# Fitting a minibinder to an AbiEii/AbiGii family toxin

The surface this binder covers is a patchwork of loops, strands and helices on a bacterial nucleotidyl transferase of the AbiEii/AbiGii toxin family. It mixes methionine, proline and aromatic side chains with charges of both signs, and the 68-residue binder lays two helices across it.

Target sequence: MKGLKNLSVKELAAYISEYLRKNDIEVVLTGGTCVSIYTKNKYVSLDLDFVVTRYIDMKKIKKLLGKIAFKEKGRHFKHKNIEYFIEFIPPPLSVGEESVKEISEIKVKKYLLKILSPTDCVKDRLAAFYHWNDRQSLYQALMVCKEQDVNLNELKRWSKNEGMINKFLDFKKELLI

Starting binder: MSEEEKEEINEAFDELLRRARDAFDRLADFVSETFDSNTAFIFRYFIRRFAPRLKRFLNSVIRAILAQ

This is the structural model for those sequences.
């Protein structure tokens, strides 16, 4: 495949998503690269984290990614000419304790990228802040909120359900600065 | 317990959480380097499912300590 190294991270994520979908493997982009896309690369992550929506045989993924020169090394797939790493995360697709009910789609050239919604991307980052005191994830959540239309009432409902209303109030204070 | 003592305990607990998260990441790396891809994926599935339960347990411990 000519030109893989010339793709932006958004284009590469969409290409991988479409490639796997055509081979009956549905994945959803999550994590730091989801933040990168929603902040227009104001935050940059080298990890493409894909949740596989149904349990699958990893030998199939290894074979398929090998055809496009991505080789498995530990839990990552690496390409010698591409700086981005690919990681597959087992199902289910969730944010904290809740299942993700709506998956966003972004069309990038001829490819369809399945990705967390901006609101669920923020939930994913806040979950790391709430449960692991990861302040870098808090900063990433704030960045997405400043760049995207995010449902703050839904974030509050979800944060209460996660038992983390006090940390939600801290997040909201920082958002208003 | 004084507010100063409570803050010291909370800081220690935050450090414990950071170290626990790092240990789960290292465990995921270890199983991925040691076992075949499918076996490692099964281990990572269970690690991912277990981590929230450990976090809840640790929070219960800290709440009990702070209530003294």
């Amino acid at each position: 495949m000519k030109g893989l190294k010339n793709l932006s991270v958004k284009e590469l994520a969409a290409y991988i998503s479409e490639y796997l979908r055509k081979n009956d493997i549905e994945v959803v982009l999550t994590g730091g690269t989801c933040v990168s896309i929603y902040t227009k690369n104001k935050y940059v992550s080298l990890d493409l984290d894909f949740v596989v929506t149904r349990y699958i045989d990893m030998k199939k993924i290894k074979k398929l990614l090998g055809k496009i020169a991505f080789k498995e090394k530990g839990r990552h797939f690496k390409h010698k000419n591409i700086e981005y790493f690919i990681e597959f995360i087992p199902p289910p697709l969730s944010v904290g304790e809740e299942s993700v009910k709506e998956i966003s789609e972004i069309k990038v050239k001829k490819y369809l990228l399945k990705i967390l919604s901006p609101t669920d991307c923020v939930k994913d980052r806040l979950a790391a802040f709430y449960h692991w005191n990861d302040r870098q994830s808090l900063y990433q959540a704030l960045m997405v909120c400043k760049e995207q239309d995010v449902n703050l009432n839904e974030l509050k409902r979800w944060s209460k359900n996660e038992g983390m209303i006090n940390k939600f109030l801290d997040f909201k204070k920082e958002l208003l600065i | 317990m004084s507010e100063e003592e409570k803050e010291e305990i909370n800081e220690a607990f935050d450090e414990l959480l950071r170290r626990a998260r790092d240990a789960f990441d290292r465990l995921a790396d270890f199983v991925s380097e040691t076992f075949d891809s499918n076996t490692a994926f099964i281990f990572r599935y269970f690690i991912r499912r277990f981590a929230p339960r450990l976090k809840r347990f640790l929070n219960s411990v800290i709440r009990a300590i702070l209530a003294q």

Every structure here is modelled, and every effect on binding comes from a calculation on the interface rather than from an experiment. All mutations are in the binder, and each candidate is built on, and compared with, the best design so far.

## The start of helix 2 and the neighbouring helix

Problem: What happens with D25E in helix 1 and N38P near the start of helix 2?

Solution: Computed binding goes down. Binder D25 only grazes target R75, but N38 hydrogen-bonds to target D57 and the backbone of M58, and rests against both. Proline lacks asparagine's side-chain amide, a plausible cause. The candidate cannot be placed reliably on the target, so its new contacts are unknown.

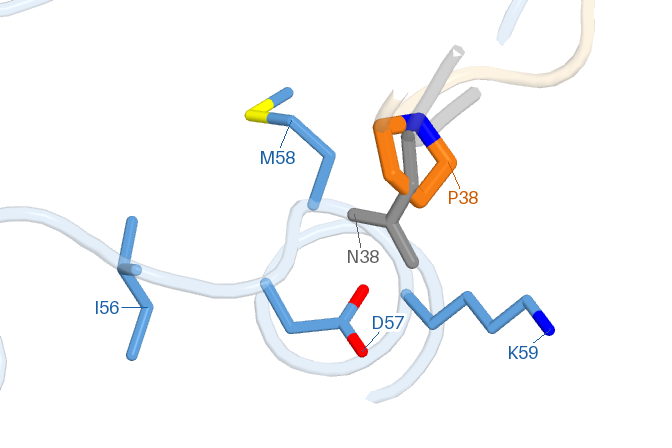
N38P beside target D57 and M58, with the old side chain in gray, the new one in orange and target residues in blue. Each close-up shows one of several predicted models, with close polar atoms joined by dashes; only those that persist from model to model count as bonds in the text.

Problem: How does the starting design respond to L17P and S37H?

Solution: The pair lowers computed binding, and the binder's position becomes uncertain. Its S37 originally hydrogen-bonds to target E72, while L17 brushes target H131 and W132. Proline in the middle of helix 1 may distort the backbone, so histidine need not be responsible.

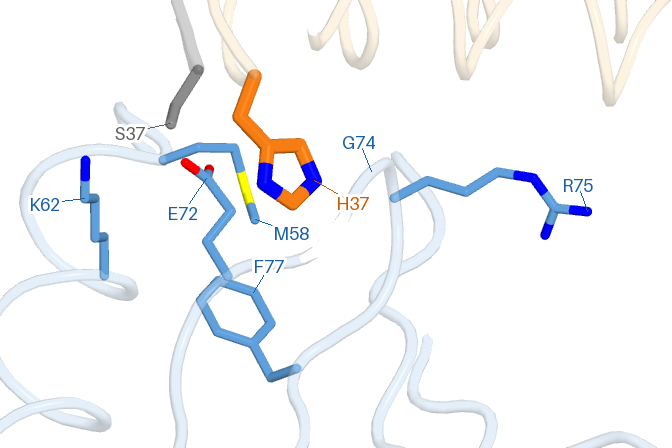
S37H near target M58, E72 and R75.

Problem: What do N38I and I42V, one turn apart in helix 2, do together?

Solution: Computed binding falls, with no dependable model of the complex. Valine shortens a side chain that scarcely reaches target Y55. Isoleucine at binder position 38 probably matters more, since it cannot form side-chain hydrogen bonds with target D57 or M58.

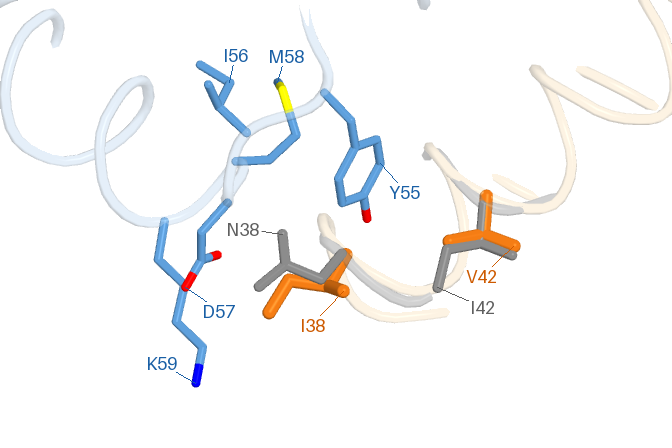
N38I and I42V near target Y55, D57 and M58.

Problem: Where does combining N38K with R44H lead?

Solution: It leads to lower computed binding and an unresolved placement. Lysine could in principle pair with target D57, but is much longer than asparagine. Binder R44 lies against target R75, forms a salt bridge with E87 and hydrogen-bonds to the backbone of F88. Histidine, shorter and mostly neutral, is unlikely to do all that.

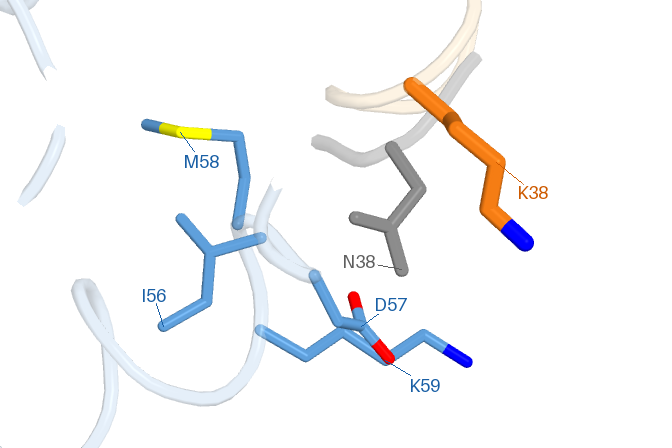
N38K beside target D57 and M58.

Problem: What is the effect of S32I in helix 1 with Y45F in helix 2?

Solution: Computed binding goes down. Binder S32 sits against target G74 and R75, where a branched isoleucine may not fit. Binder Y45 rests on target P90 and P91, and phenylalanine keeps its ring while dropping the hydroxyl. Without a trustworthy structure, the cause stays open.

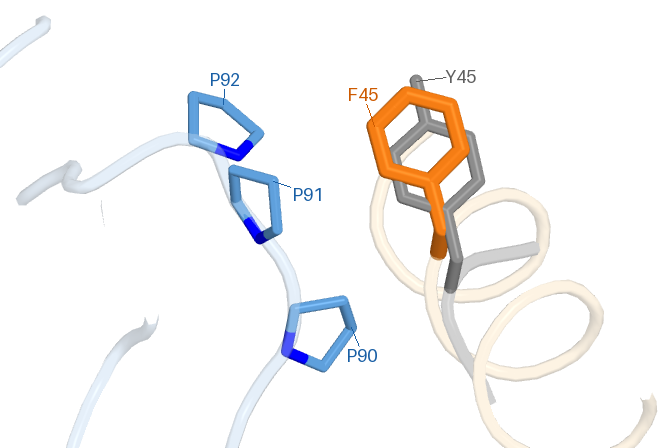
Y45F beside target P90, P91 and P92.

Problem: How does helix 1 fare with R18Y and D29A?

Solution: This candidate's computed binding is lower, and its docking is uncertain. Binder R18 has no lasting contact with the target, whereas D29 forms a salt bridge with target R75. Removing that negative charge is the more direct explanation.

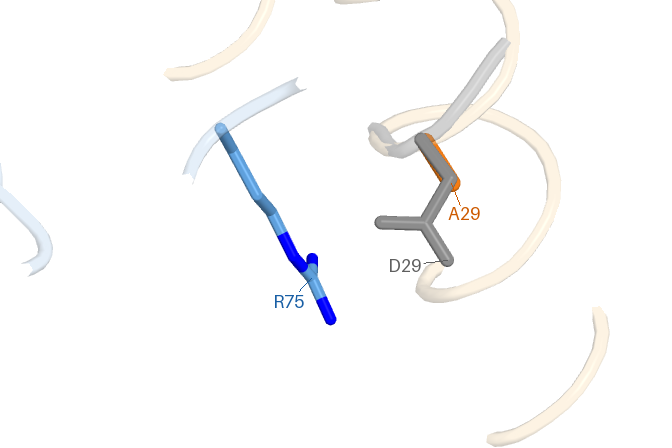
D29A near target R75.

Problem: What if N38I is paired with R48D?

Solution: Computed binding drops steeply, again without a reliable placement. Besides removing the amide at binder position 38, this replaces R48, which lies along target I89 and hydrogen-bonds to the backbone of P90 and P92. Short, negative aspartate cannot donate those bonds. The fall exceeds that with N38I and I42V, suggesting that R48D does harm of its own.

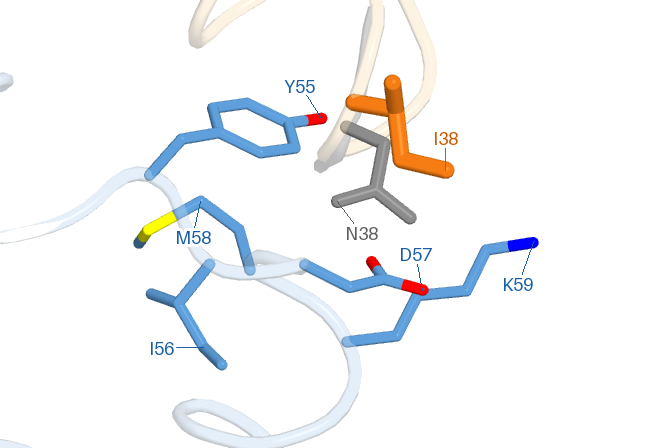
N38I near target D57 and M58.

## The hydrophobic patch and target R75

Problem: What follows from F41I and A51W, both in helix 2?

Solution: Computed binding declines, and the model settles on no clear arrangement. Binder F41 fills a patch formed by target Y55, M58, F88, I89 and P90, which the shorter, branched isoleucine may fill poorly. Binder A51 already touches target W132, so tryptophan may be too bulky there.

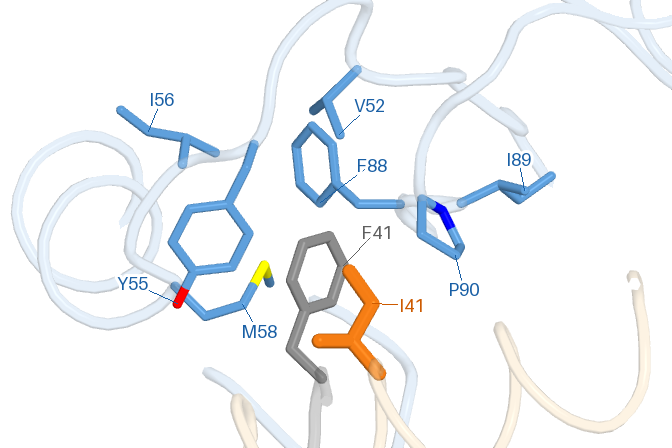
F41I among target Y55, M58, F88, I89 and P90.

Problem: And what follows from A28E and F41M?

Solution: Computed binding goes up, and both mutations are carried forward. Binder A28 merely touches target R75, while E28 forms a salt bridge with it, though close to the like-charged target E87. Binder M41 gives up target Y55 but keeps M58, F88, I89 and P90, perhaps because its flexible chain molds to the patch. Elsewhere, binder S37 gains contact with target M58, and binder R48 loses its bond to the backbone of target P92. Either mutation could supply the gain.

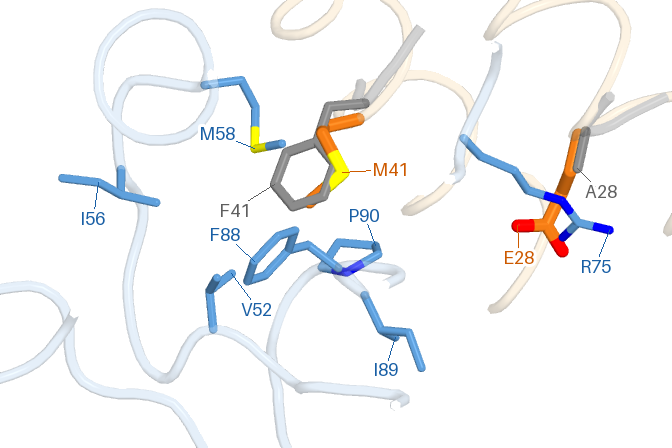
F41M and A28E with target M58, R75, F88, I89 and P90.

## The surface around target H131 and W132

Problem: What do D14Q and R21F do to the best design so far?

Solution: They bring computed binding down. Binder Q14 keeps the hydrogen bond to target N133. Binder F21 still lies against target W132, but loses arginine's packing and salt bridge with D134. That loss seems to outweigh a new salt bridge between binder D25 and target R75.

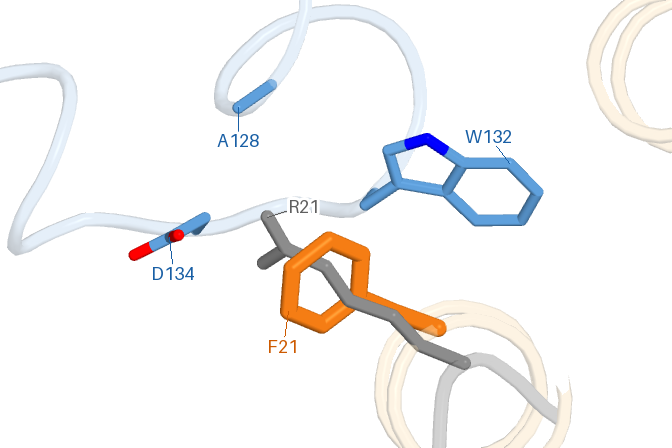
R21F near target W132 and D134.

Problem: How do A20K in helix 1 and K55L in helix 2 turn out?

Solution: Computed binding slips below that of the best design so far. Binder position 20 only skims target W132 with either side chain, and binder L55 touches target H131 and W132 as lysine does. The contacts do not explain the drop.

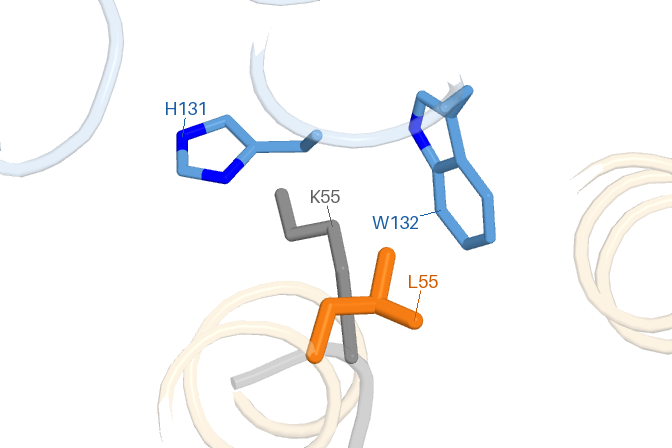
K55L beside target H131 and W132.

Problem: What comes of D14A together with N38P?

Solution: Computed binding goes down sharply, and the binder has no dependable placement. Alanine cannot keep binder D14's hydrogen bond to target N133, nor proline those of binder N38 to target D57 and M58. The pair probably loosens both ends of the interface at once.

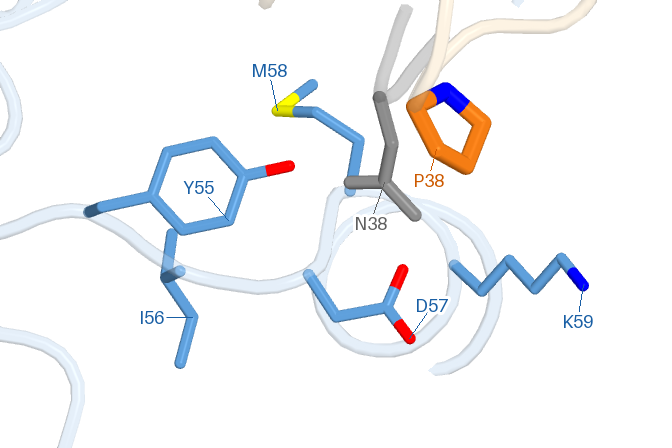
N38P near target D57 and M58.

Problem: What changes with N38L and K55R?

Solution: The result is lower computed binding. Binder R55 keeps its packing on target H131 and W132 and adds hydrogen bonds to H131. Binder L38, however, has no stable contact with the target. Nearby, binder S37 lets go of target E72, and binder M41 of target F88. This suggests that N38 steadies its neighbours too.

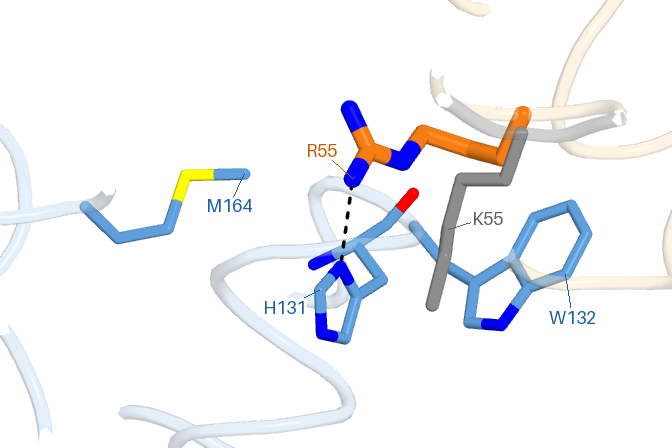
K55R near target H131, W132 and M164.

Problem: How does helix 2 take to P52L and S60A?

Solution: Computed binding rises, so both mutations stay. Binder P52 hardly reaches target E97, while L52 packs against it, and position 60 remains off the interface. Binder R56 now also leans on target E97, and binder N59 on target M164, although binder R48 loses a salt bridge to target E87. Both new residues favor helices more than the old ones, so a more regular helix 2 may contribute.

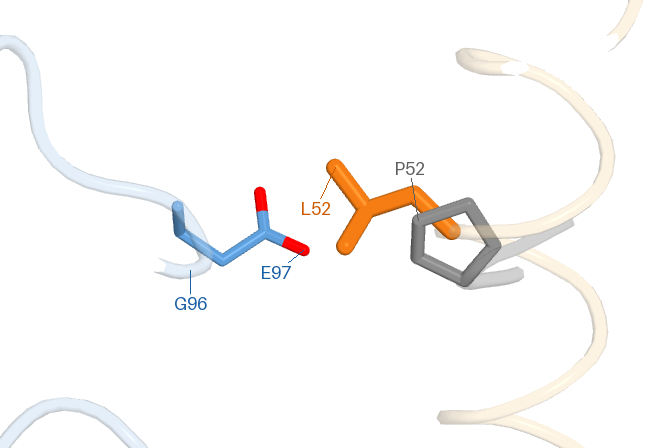
P52L beside target G96 and E97.

Problem: What is the outcome of R19E with K55A?

Solution: Computed binding climbs steeply, and the pair joins the best design so far. Binder position 19 has no steady target contact before or after, and binder A55 still touches target H131 and W132. Binder L17 gains target N133 as binder D14 stops packing on it, binder L52 reaches target G96, and binder R48 regains its salt bridge to target E87. A small residue at 55 may let the helix sit closer than lysine, leucine or arginine do, but the charge reversal at 19 could also matter.

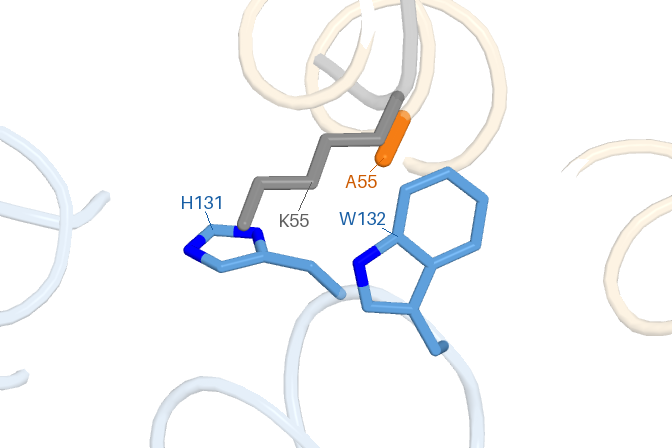
K55A beside target H131 and W132.

## The two ends of the interface

Problem: What do E28M and N59D do?

Solution: Computed binding goes down. Binder M28 touches target R75 without a salt bridge, and binder R44 loses its hold on target P90 and the backbone of F88. Binder D59 stays against target M164 and turns a hydrogen bond with K167 into a salt bridge. It loses asparagine's bond to the backbone of target H131, probably because aspartate cannot donate one. Either mutation may account for the decline.

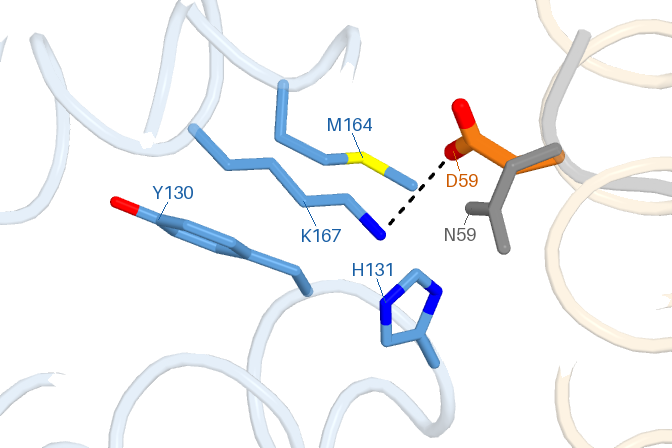
N59D near target H131, M164 and K167.

Problem: Where do S37Y and A55S leave the design?

Solution: Computed binding holds about level, and neither is kept. Binder Y37 spreads over target M58, E72, R75, F77 and F88, trading the hydrogen bond to E72 for bonds to the backbone of R75 and F88. Binder S55 adds hydrogen bonds to target H131. Meanwhile, binder R56 gains a bond to the backbone of target N161 but loses its salt bridge to E162 and its packing on E97 and H131. Gains and losses may cancel.

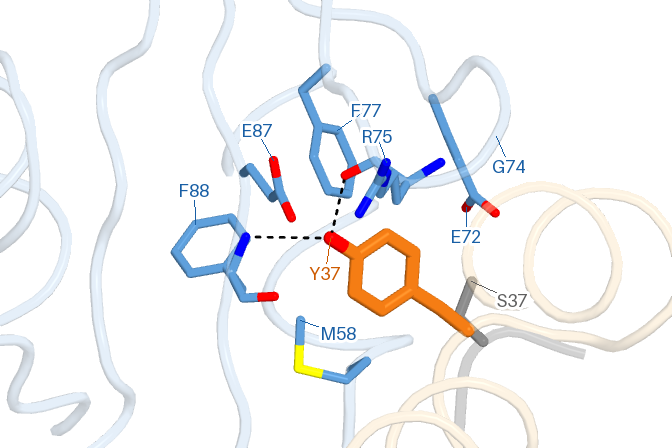
S37Y among target M58, E72, R75, F77 and F88.

Problem: What happens when R53G and R56I replace two arginines in helix 2?

Solution: Computed binding is essentially unchanged, and the pair is not adopted. Binder G53 loses the salt bridge to target E97. Binder I56 still packs on target E97 and H131, but gives up the salt bridges to E97 and E162, and binder N59 loses its bond to target K167. The contacts alone do not explain this tolerance, though salt bridges exposed to water often contribute little.

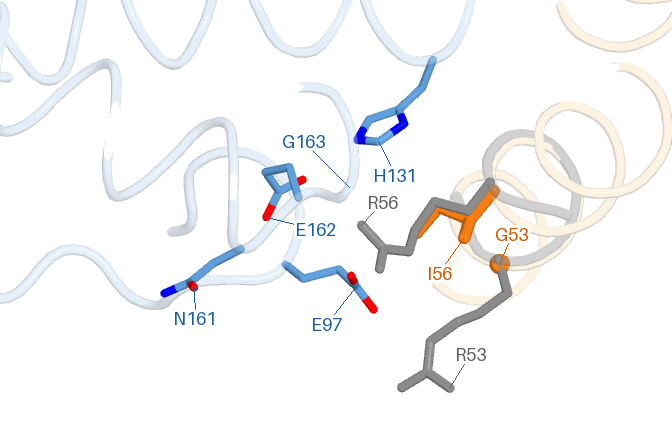
R56I and R53G near target E97, H131 and E162.

## What the target wants from a binder

The best design overall carries R19E, A28E, F41M, P52L, K55A and S60A. Its computed binding is far above that of the start, and its interface is modelled with confidence.

Final binder: MSEEEKEEINEAFDELLREARDAFDRLEDFVSETFDSNTAMIFRYFIRRFALRLARFLNAVIRAILAQ

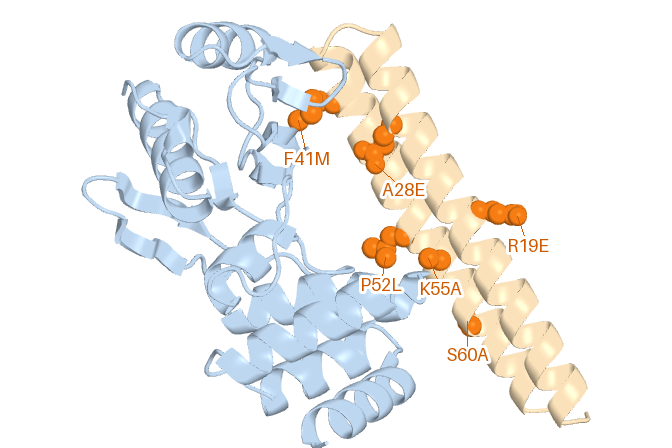
The whole final complex, with the target pale blue, the binder pale orange and side chains that differ from the start as orange spheres.

Since the mutations come in pairs, each preference is an inference. At one end, the predictions favor asparagine at binder position 38 for target D57 and M58, and methionine at 41 for the hydrophobic patch. They favor acidic binder residues at 28 and 29 facing target R75, and arginines at 44 and 48 reaching target E87 and the F88–P90 stretch.

At the other end, they favor binder R21 for target W132 and D134, binder L52 against target G96 and E97, and small residues at binder positions 51 and 55 beside target W132. Binder N59 suits the backbone of target H131. Binder positions 37, 53 and 56 appear more forgiving.

The predictions argue against replacing binder N38, putting proline inside the helices, placing aspartate at binder position 48, or removing the binder's charged partners for target R75 and D134. Extra contacts alone do not ensure better computed binding.